# Nanobody variants against a peptidase inhibitor family I36 protein

The nanobody in this series covered a surface of loops and strands on a peptidase inhibitor family I36 protein, where aromatic side chains lay among polar and charged ones. All structures and effects on binding described here were computed by a predictive model, and none was measured in the laboratory.

Target sequence: MKLRMWPLCAVSALAMLFPVTAAQAAPAAAAPACPGGSVCFYSGSDYSGKSWEWTANSGYRDLPPALHDHVGSFVANTDACFIAYQPTEKRAVHNGDWRRDYRGDFGGRMDGVGPGHC

Starting nanobody: EVQLLESGGGEVQPGGSLRLSCAASGFTFSASFLSWYRQAPGKQREWVSTIFNTGLTLYAESVKGRFTISRDNAKNTLYLQMSSLRAEDTAVYYCATLLSRGRSMTNPSYYDYWGQGTLVTVKP

This is the structural model for those sequences.
């Protein structure tokens, strides 16, 4: 007596396919406007946090307290000299230079800025 | 006891030259940041120049190219060579030192010690 095997309808396990919306990476934030003849400093990366504009015609300036050892980003629309006080070091910066994440570099220890003849 | 003593002030004609000295004692001079400040009558104290322990020099824009700061660590003496003097350079000149961690060279409230000053008069 041959046993009749009936085809079992496989109930497909309904995989709950939630649409994973691929989050497009947000475009990098555009630099805020920075006047010609100036350097614009920011305490955070990507031009965030406390901001300060230095104008080259003002000559050498100390950074304001919020930016000592805490320059996270900058846009330079003039030549400049960035200065760390202890230990003393200078970094030349040229017109058109920018950094979106500078805290781990010289921005983490700079204290002053002056005209671009380092 | 820290002491700073300025000398070399006097009266000069426009375009003239003077050399200021600041004799220092009571601290490790070679490790210090040293500055000249000036104060004209009725004005706030104004930063002129700084020399770092490393020899880095910084100048206010109004004096750049005319004044030269220097130090002699063997003599514990700070200098300011002033040339091409103008009427607006008339002031009492002070030397000052910053022994603690430096956060500002141009803010007088951060300086630990000050000299008594020496008068420079540039005739109109």
């Amino acid at each position: 007596m041959k046993l009749r095997m009936w085809p079992l309808c496989a109930v497909s396990a309904l995989a709950m396919l939630f649409p994973v919306t691929a989050a497009q990476a947000a475009p990098a934030a555009a630099a805020p406007a920075c006047p010609g003849g100036s350097v614009c400093f920011y305490s955070g990366s990507d031009y965030s946090g406390k901001s300060w504009e230095w104008t080259a015609n003002s000559g050498y300036r100390d950074l304001p307290p919020a930016l000592h050892d805490h320059v996270g980003s900058f846009v330079a629309n003039t030549d400049a000299c960035f200065i760390a006080y202890q230990p003393t070091e200078k970094r030349a910066v040229h017109n058109g230079d920018w950094r979106r994440d500078y805290r781990g570099d010289f921005g983490g220890r700079m204290d002053g800025v002056g005209p671009g003849h380092c | 006891e820290v002491q700073l003593l300025e000398s070399g002030g006097g009266e000069v004609q426009p375009g003239g030259s003077l050399r200021l000295s600041c004799a220092a004692s009571g601290f490790t001079f070679s490790a210090s940041f040293l500055s000249w400040y000036r104060q004209a009558p009725g004005k706030q104290r104004e930063w002129v120049s700084t020399i770092f322990n490393t020899g880095l020099t910084l100048y206010a824009e109004s004096v750049k190219g005319r004044f030269t700061i220097s130090r002699d660590n063997a003599k514990n003496t700070l200098y300011l060579q002033m040339s091409s003097l103008r009427a607006e350079d008339t002031a009492v000149y002070y030397c000052a030192t910053l022994l603690s961690r430096g956060r500002s060279m141009t803010n007088p409230s951060y300086y630990d010690y000050w000299g008594q000053g020496t008068l420079v008069t540039v005739k109109p």

Residues were numbered sequentially along each chain, without an antibody numbering scheme. Each mutant was made from the running best and compared with it.

## CDR3 along the target's Asp62 loop and Gln86

The first mutant changed asparagine 107 to valine in the binder's CDR3, where the asparagine had only grazed the target's Asp62. The modelled interaction got weaker, and the starting design remained the running best. The mutant could not be placed reliably on the target, so no contacts were available to explain the loss.

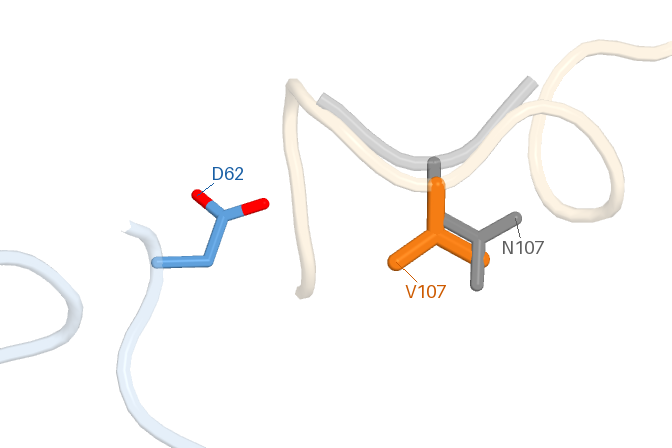
Asparagine 107 to valine, with the old side chain in gray, the new one in orange and the target's Asp62 in blue. Throughout, dashed lines are the polar contacts of just the one model drawn; the description keeps to bonds found in a majority of the models.

Methionine 105 to isoleucine altered a CDR3 residue that lay against the target's Tyr85 and made a backbone hydrogen bond to its Asp62. This strengthened the modelled interaction, and the edit was carried forward. Isoleucine kept both contacts and also reached the target's Tyr60, while the binder's Arg101 traded a salt bridge with target Asp69 for contact with Gln86. A stiffer, branched side chain may have fitted better by the tyrosines than flexible methionine did.

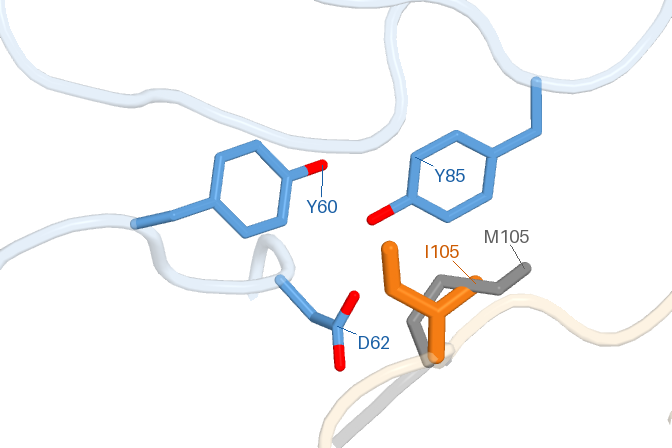
Methionine 105 to isoleucine, with the target's Tyr60, Asp62 and Tyr85.

Next came arginine 101 to threonine, at the CDR3 position now resting on the target's Gln86. The modelled interaction was essentially unchanged, and arginine stayed. Threonine touched Gln86 too, suggesting that this contact required neither length nor a positive charge.

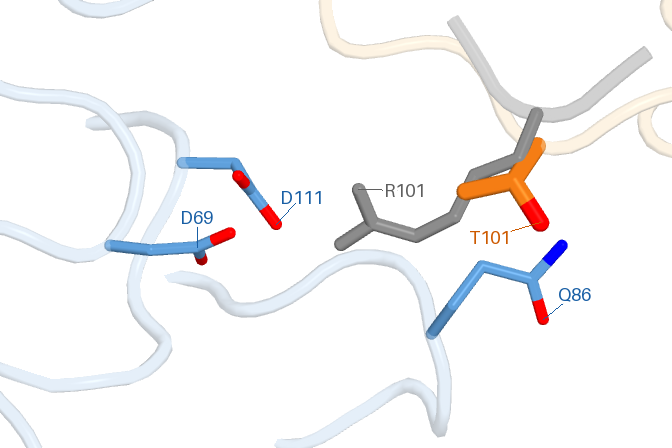
Arginine 101 to threonine, with the target's Asp69, Gln86 and Asp111.

Threonine 106 to phenylalanine replaced a CDR3 residue that touched the target's Tyr60 and Asp62, hydrogen bonding to the aspartate through both backbone and side chain. The modelled interaction got stronger, making this mutant the running best. Phenylalanine retained the backbone bond and spread across the target's Tyr60, Arg61, Asp62 and Tyr85. That broader contact probably outweighed the loss of the hydroxyl's bond, along with the bond from binder Ser104 to Asp62 and the contact of binder Ile105 with Tyr60.

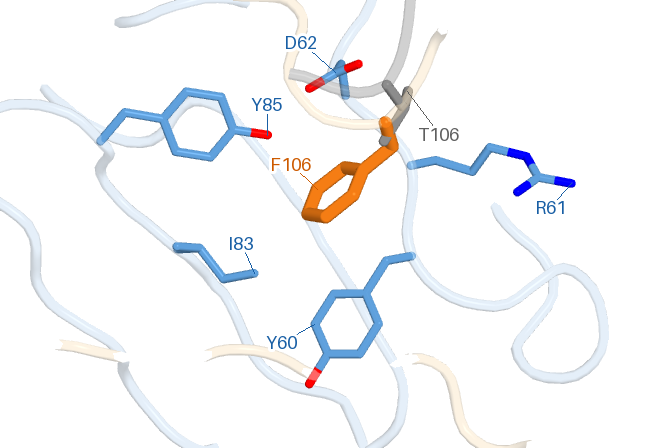
Threonine 106 to phenylalanine, among the target's Tyr60, Arg61, Asp62, Ile83 and Tyr85.

## CDR1 at the target's Tyr85

In CDR1, phenylalanine 33 to tyrosine added a hydroxyl to a ring that leaned on the target's Tyr85. The modelled interaction held steady, so phenylalanine was retained. Tyrosine preserved the ring contact and formed hydrogen bonds to the target's Gln86 and the backbone of Tyr85. These bonds may only have repaid the cost of taking polar groups out of water.

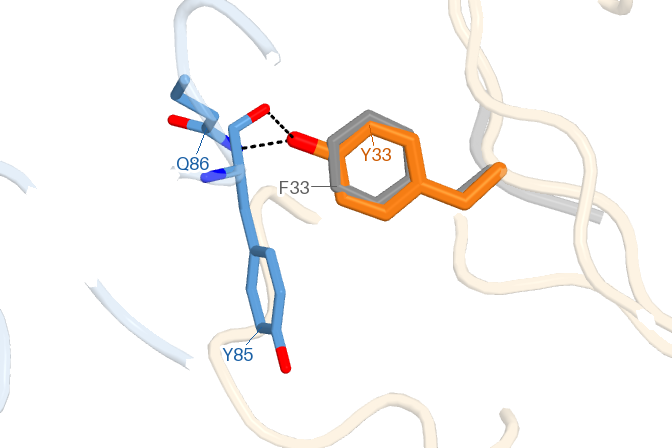
Phenylalanine 33 to tyrosine, beside the target's Tyr85 and Gln86.

## CDR3 between the target's Tyr60 and Asp69

Arginine 103 to leucine removed a charge from CDR3. The arginine had formed a salt bridge with the target's Asp69, lain against His68 and made a backbone hydrogen bond to that histidine. There was no appreciable change in the modelled interaction, and the edit was not adopted. Leucine kept both interactions with His68, so the salt bridge appeared to contribute little.

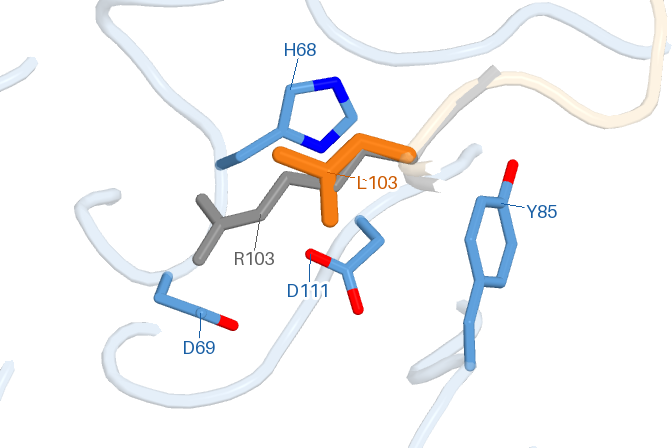
Arginine 103 to leucine, with the target's His68, Asp69, Tyr85 and Asp111.

Serine 104 to tyrosine enlarged the neighboring binder residue, which only brushed the target's Asp62 and Tyr85. A stronger modelled interaction resulted, and tyrosine joined the running best. The ring settled against the target's Asp62 and His68, plausibly covering surface that serine was too small to reach. Over in CDR2, the binder's Thr57 also gained a backbone hydrogen bond to target Lys90.

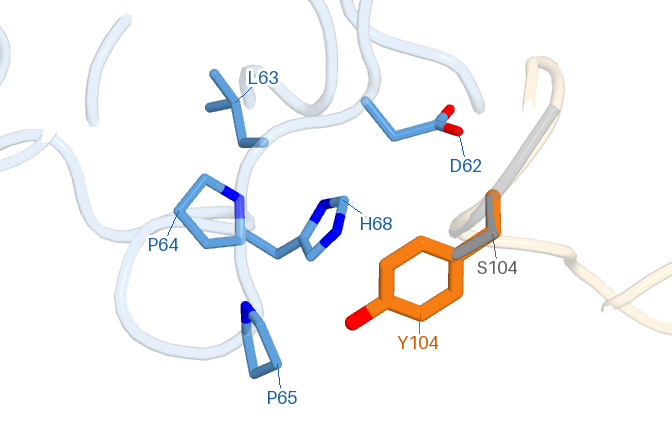
Serine 104 to tyrosine, with the target's Asp62, Leu63, Pro64, Pro65 and His68.

Phenylalanine 106 to valine shortened the binder side chain that now covered the target's Tyr60, Arg61 and Asp62. The modelled interaction weakened, and phenylalanine stayed. Valine held on to Tyr60 and Asp62, backbone bond included, but missed Arg61. Neighboring CDR3 residues gained contacts, while more distant binder residues lost some with the target's Lys90 and His117. Hydrophobic character without the ring's reach seemed insufficient.

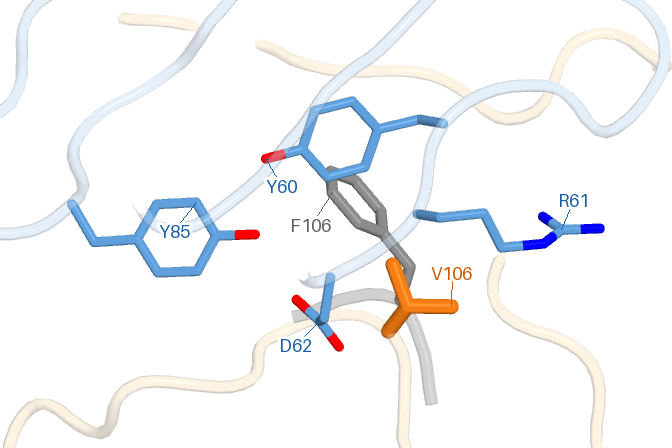
Phenylalanine 106 to valine, with the target's Tyr60, Arg61, Asp62 and Tyr85.

## CDR2 and CDR3 around the target's tyrosines and Lys90

One mutant combined tyrosine 59 to arginine in CDR2 with glycine 102 to arginine in CDR3. The old residues had made only glancing contact with the target's Tyr60 and Tyr85, respectively. Together the edits made the modelled interaction stronger, and both were kept. Arg102 lay against target Gln86, which the binder's Phe33 now also touched and its Arg101 no longer did. Arg59 sat near the target's Lys90, a pairing of like charges that would ordinarily be unfavorable. The contacts around Gln86 offered a possible explanation, but neither edit was tried alone, so neither could be given the credit.

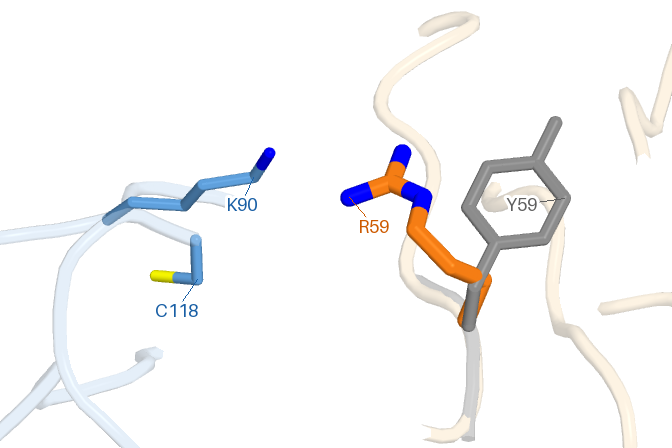
Tyrosine 59 to arginine, with the target's Lys90 and Cys118.

Phenylalanine 52 to tryptophan enlarged a CDR2 ring that rested on the target's Tyr85 and Thr88. The modelled interaction came out weaker, and the edit was dropped. Tryptophan touched the same residues, but binder Thr54 no longer packed against Thr88, and binder Thr57 lost its backbone bond to target Lys90. The larger ring may have nudged the rest of CDR2 out of position.

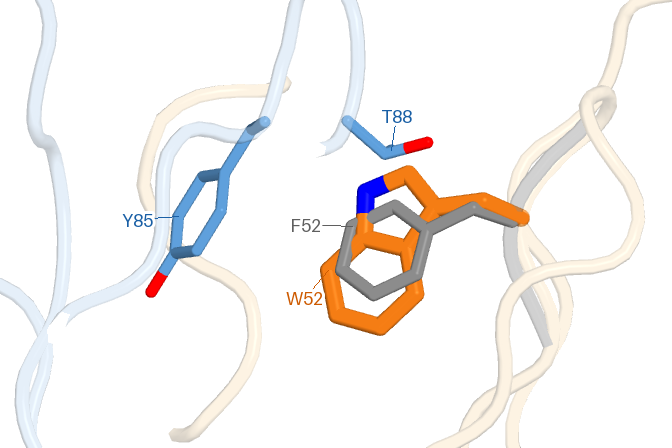
Phenylalanine 52 to tryptophan, beside the target's Tyr85 and Thr88.

Phenylalanine 106 to threonine restored the binder's starting residue in place of the ring lying on target Tyr60, Arg61 and Asp62. This weakened the modelled interaction, leaving the running best as it was. Threonine recovered its side-chain hydrogen bond to Asp62 but did not reach Arg61. The binder's Tyr104 and Ile105 picked up contacts, while CDR2 contacts with target Lys90 fell away. As in the earlier comparison, the ring's coverage appeared to be worth more than the hydroxyl's bond.

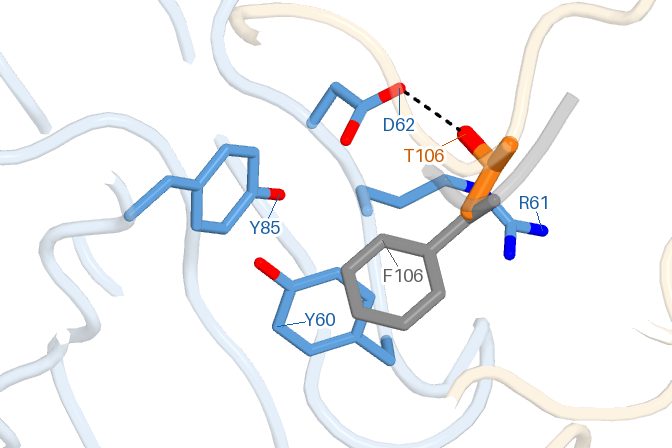
Phenylalanine 106 to threonine, with the target's Tyr60, Arg61, Asp62 and Tyr85.

Leucine 58 to asparagine put a polar group of similar size at a CDR2 position nestled against the target's Tyr60, Ile83 and Lys90. The modelled interaction got much weaker, and leucine was retained. Asparagine touched Tyr60 and hydrogen bonded to it, but lost Ile83 and Lys90. Elsewhere, binder Phe106 gained contact with target Ile83 and Tyr85, and framework Lys64 lost its bond to the backbone of target His117. An amide was probably a poor match for a patch made of an aromatic ring, an isoleucine and the hydrocarbon stem of a lysine.

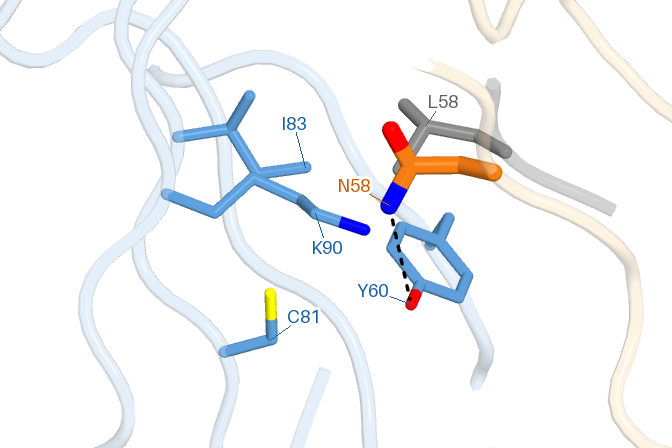
Leucine 58 to asparagine, with the target's Tyr60, Cys81, Ile83 and Lys90.

Phenylalanine 106 to glycine removed the whole binder side chain that covered target Tyr60, Arg61 and Asp62. The result was a weaker modelled interaction, and the mutant was set aside. Only the backbone bond to Asp62 survived at this position, and contacts elsewhere shifted as they had with threonine. The lost packing was the likely cause, perhaps together with a more flexible loop.

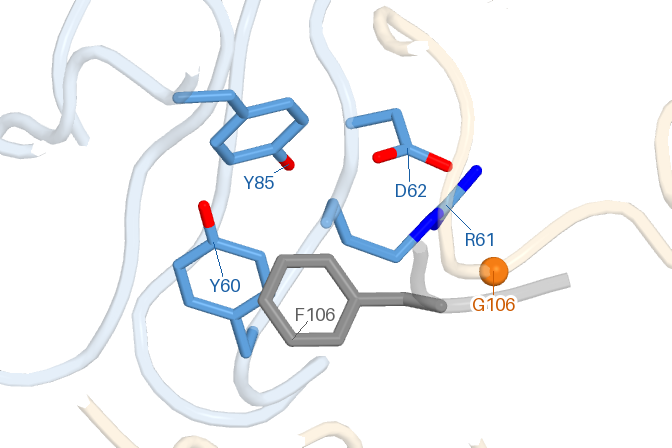
Phenylalanine 106 to glycine, with the target's Tyr60, Arg61, Asp62 and Tyr85.

Another mutant paired phenylalanine 52 to leucine with tyrosine 104 to threonine. The first of these binder rings had touched the target's Tyr85 and Thr88, and the second its Asp62 and His68. The modelled interaction weakened sharply, and neither edit was kept. Leu52 reached only Thr88 and Thr104 only Asp62, while binder Thr57 and Leu58 lost their contacts with target Lys90. Reduced aromatic coverage probably mattered, though the loss could not be divided between the edits.

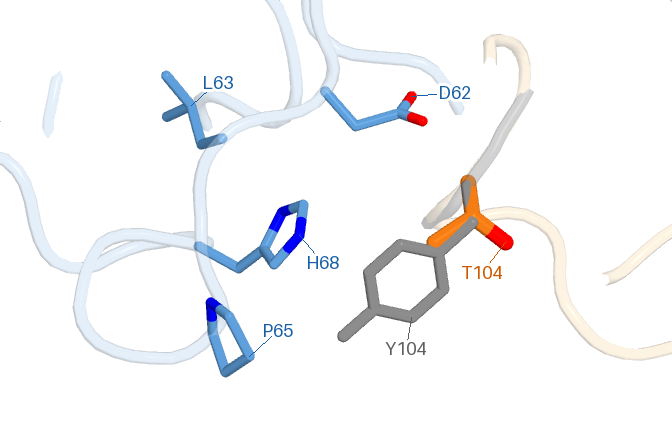
Tyrosine 104 to threonine, with the target's Asp62, Leu63, Pro65 and His68.

## CDR3 at the target's His68 and nearby aspartates

Arginine 103 to threonine replaced a binder residue that lay on the target's His68 and by now formed salt bridges with its Asp69 and Asp111. The modelled interaction stayed about level, and arginine remained. Threonine still touched His68, although the salt bridges disappeared and binder Tyr104 lost contact with that histidine. As with leucine here, the charge seemed dispensable, possibly because water competed for the charged groups.

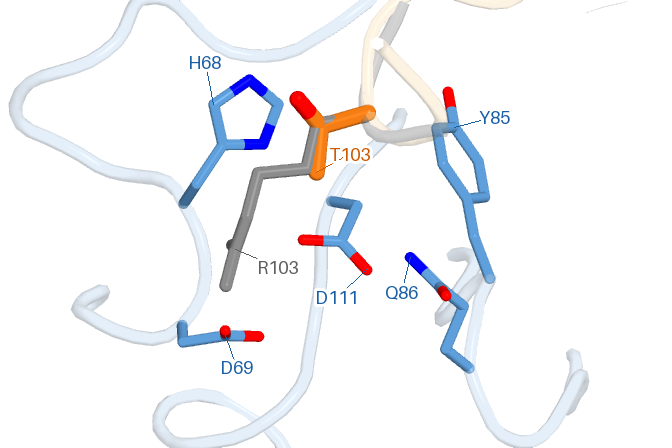
Arginine 103 to threonine, with the target's His68, Asp69, Tyr85, Gln86 and Asp111.

## The whole interface

The best design overall carried tyrosine 59 to arginine, glycine 102 to arginine, serine 104 to tyrosine, methionine 105 to isoleucine and threonine 106 to phenylalanine. Its modelled interaction was far stronger than that of the starting nanobody, and its interface was predicted with confidence.

Final nanobody: EVQLLESGGGEVQPGGSLRLSCAASGFTFSASFLSWYRQAPGKQREWVSTIFNTGLTLRAESVKGRFTISRDNAKNTLYLQMSSLRAEDTAVYYCATLLSRRRYIFNPSYYDYWGQGTLVTVKP

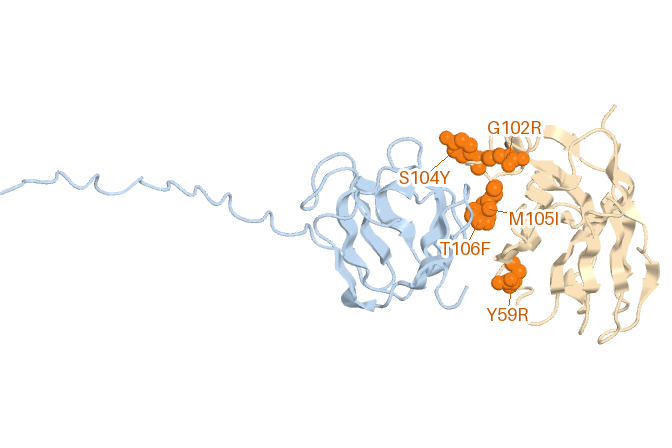
The whole final complex, with the target in pale blue, the binder in pale orange and the side chains that differ from the start as orange spheres.

The predictions favored a binder that laid well-fitted hydrophobic and aromatic side chains across this target. In CDR3, that meant tyrosine at 104 against target Asp62 and His68, isoleucine at 105 against Tyr85, and phenylalanine at 106 across Tyr60, Arg61 and Asp62, with the backbone at 105 and 106 hydrogen bonded to Asp62. In CDR2, they favored leucine at 58 on the target's Tyr60, Ile83 and Lys90, and phenylalanine at 52 on its Tyr85 and Thr88. Arginines at binder positions 59 and 102 were supported only as a pair, while positions 33, 101 and 103 tolerated the substitutions tried.

In the binder, the predictions disfavored a smaller residue at 106, polar asparagine at 58, bulky tryptophan at 52, valine at 107 and the joint removal of the rings at 52 and 104. On this surface, packing was generally a better guide to predicted binding than the presence of an extra side-chain hydrogen bond or salt bridge.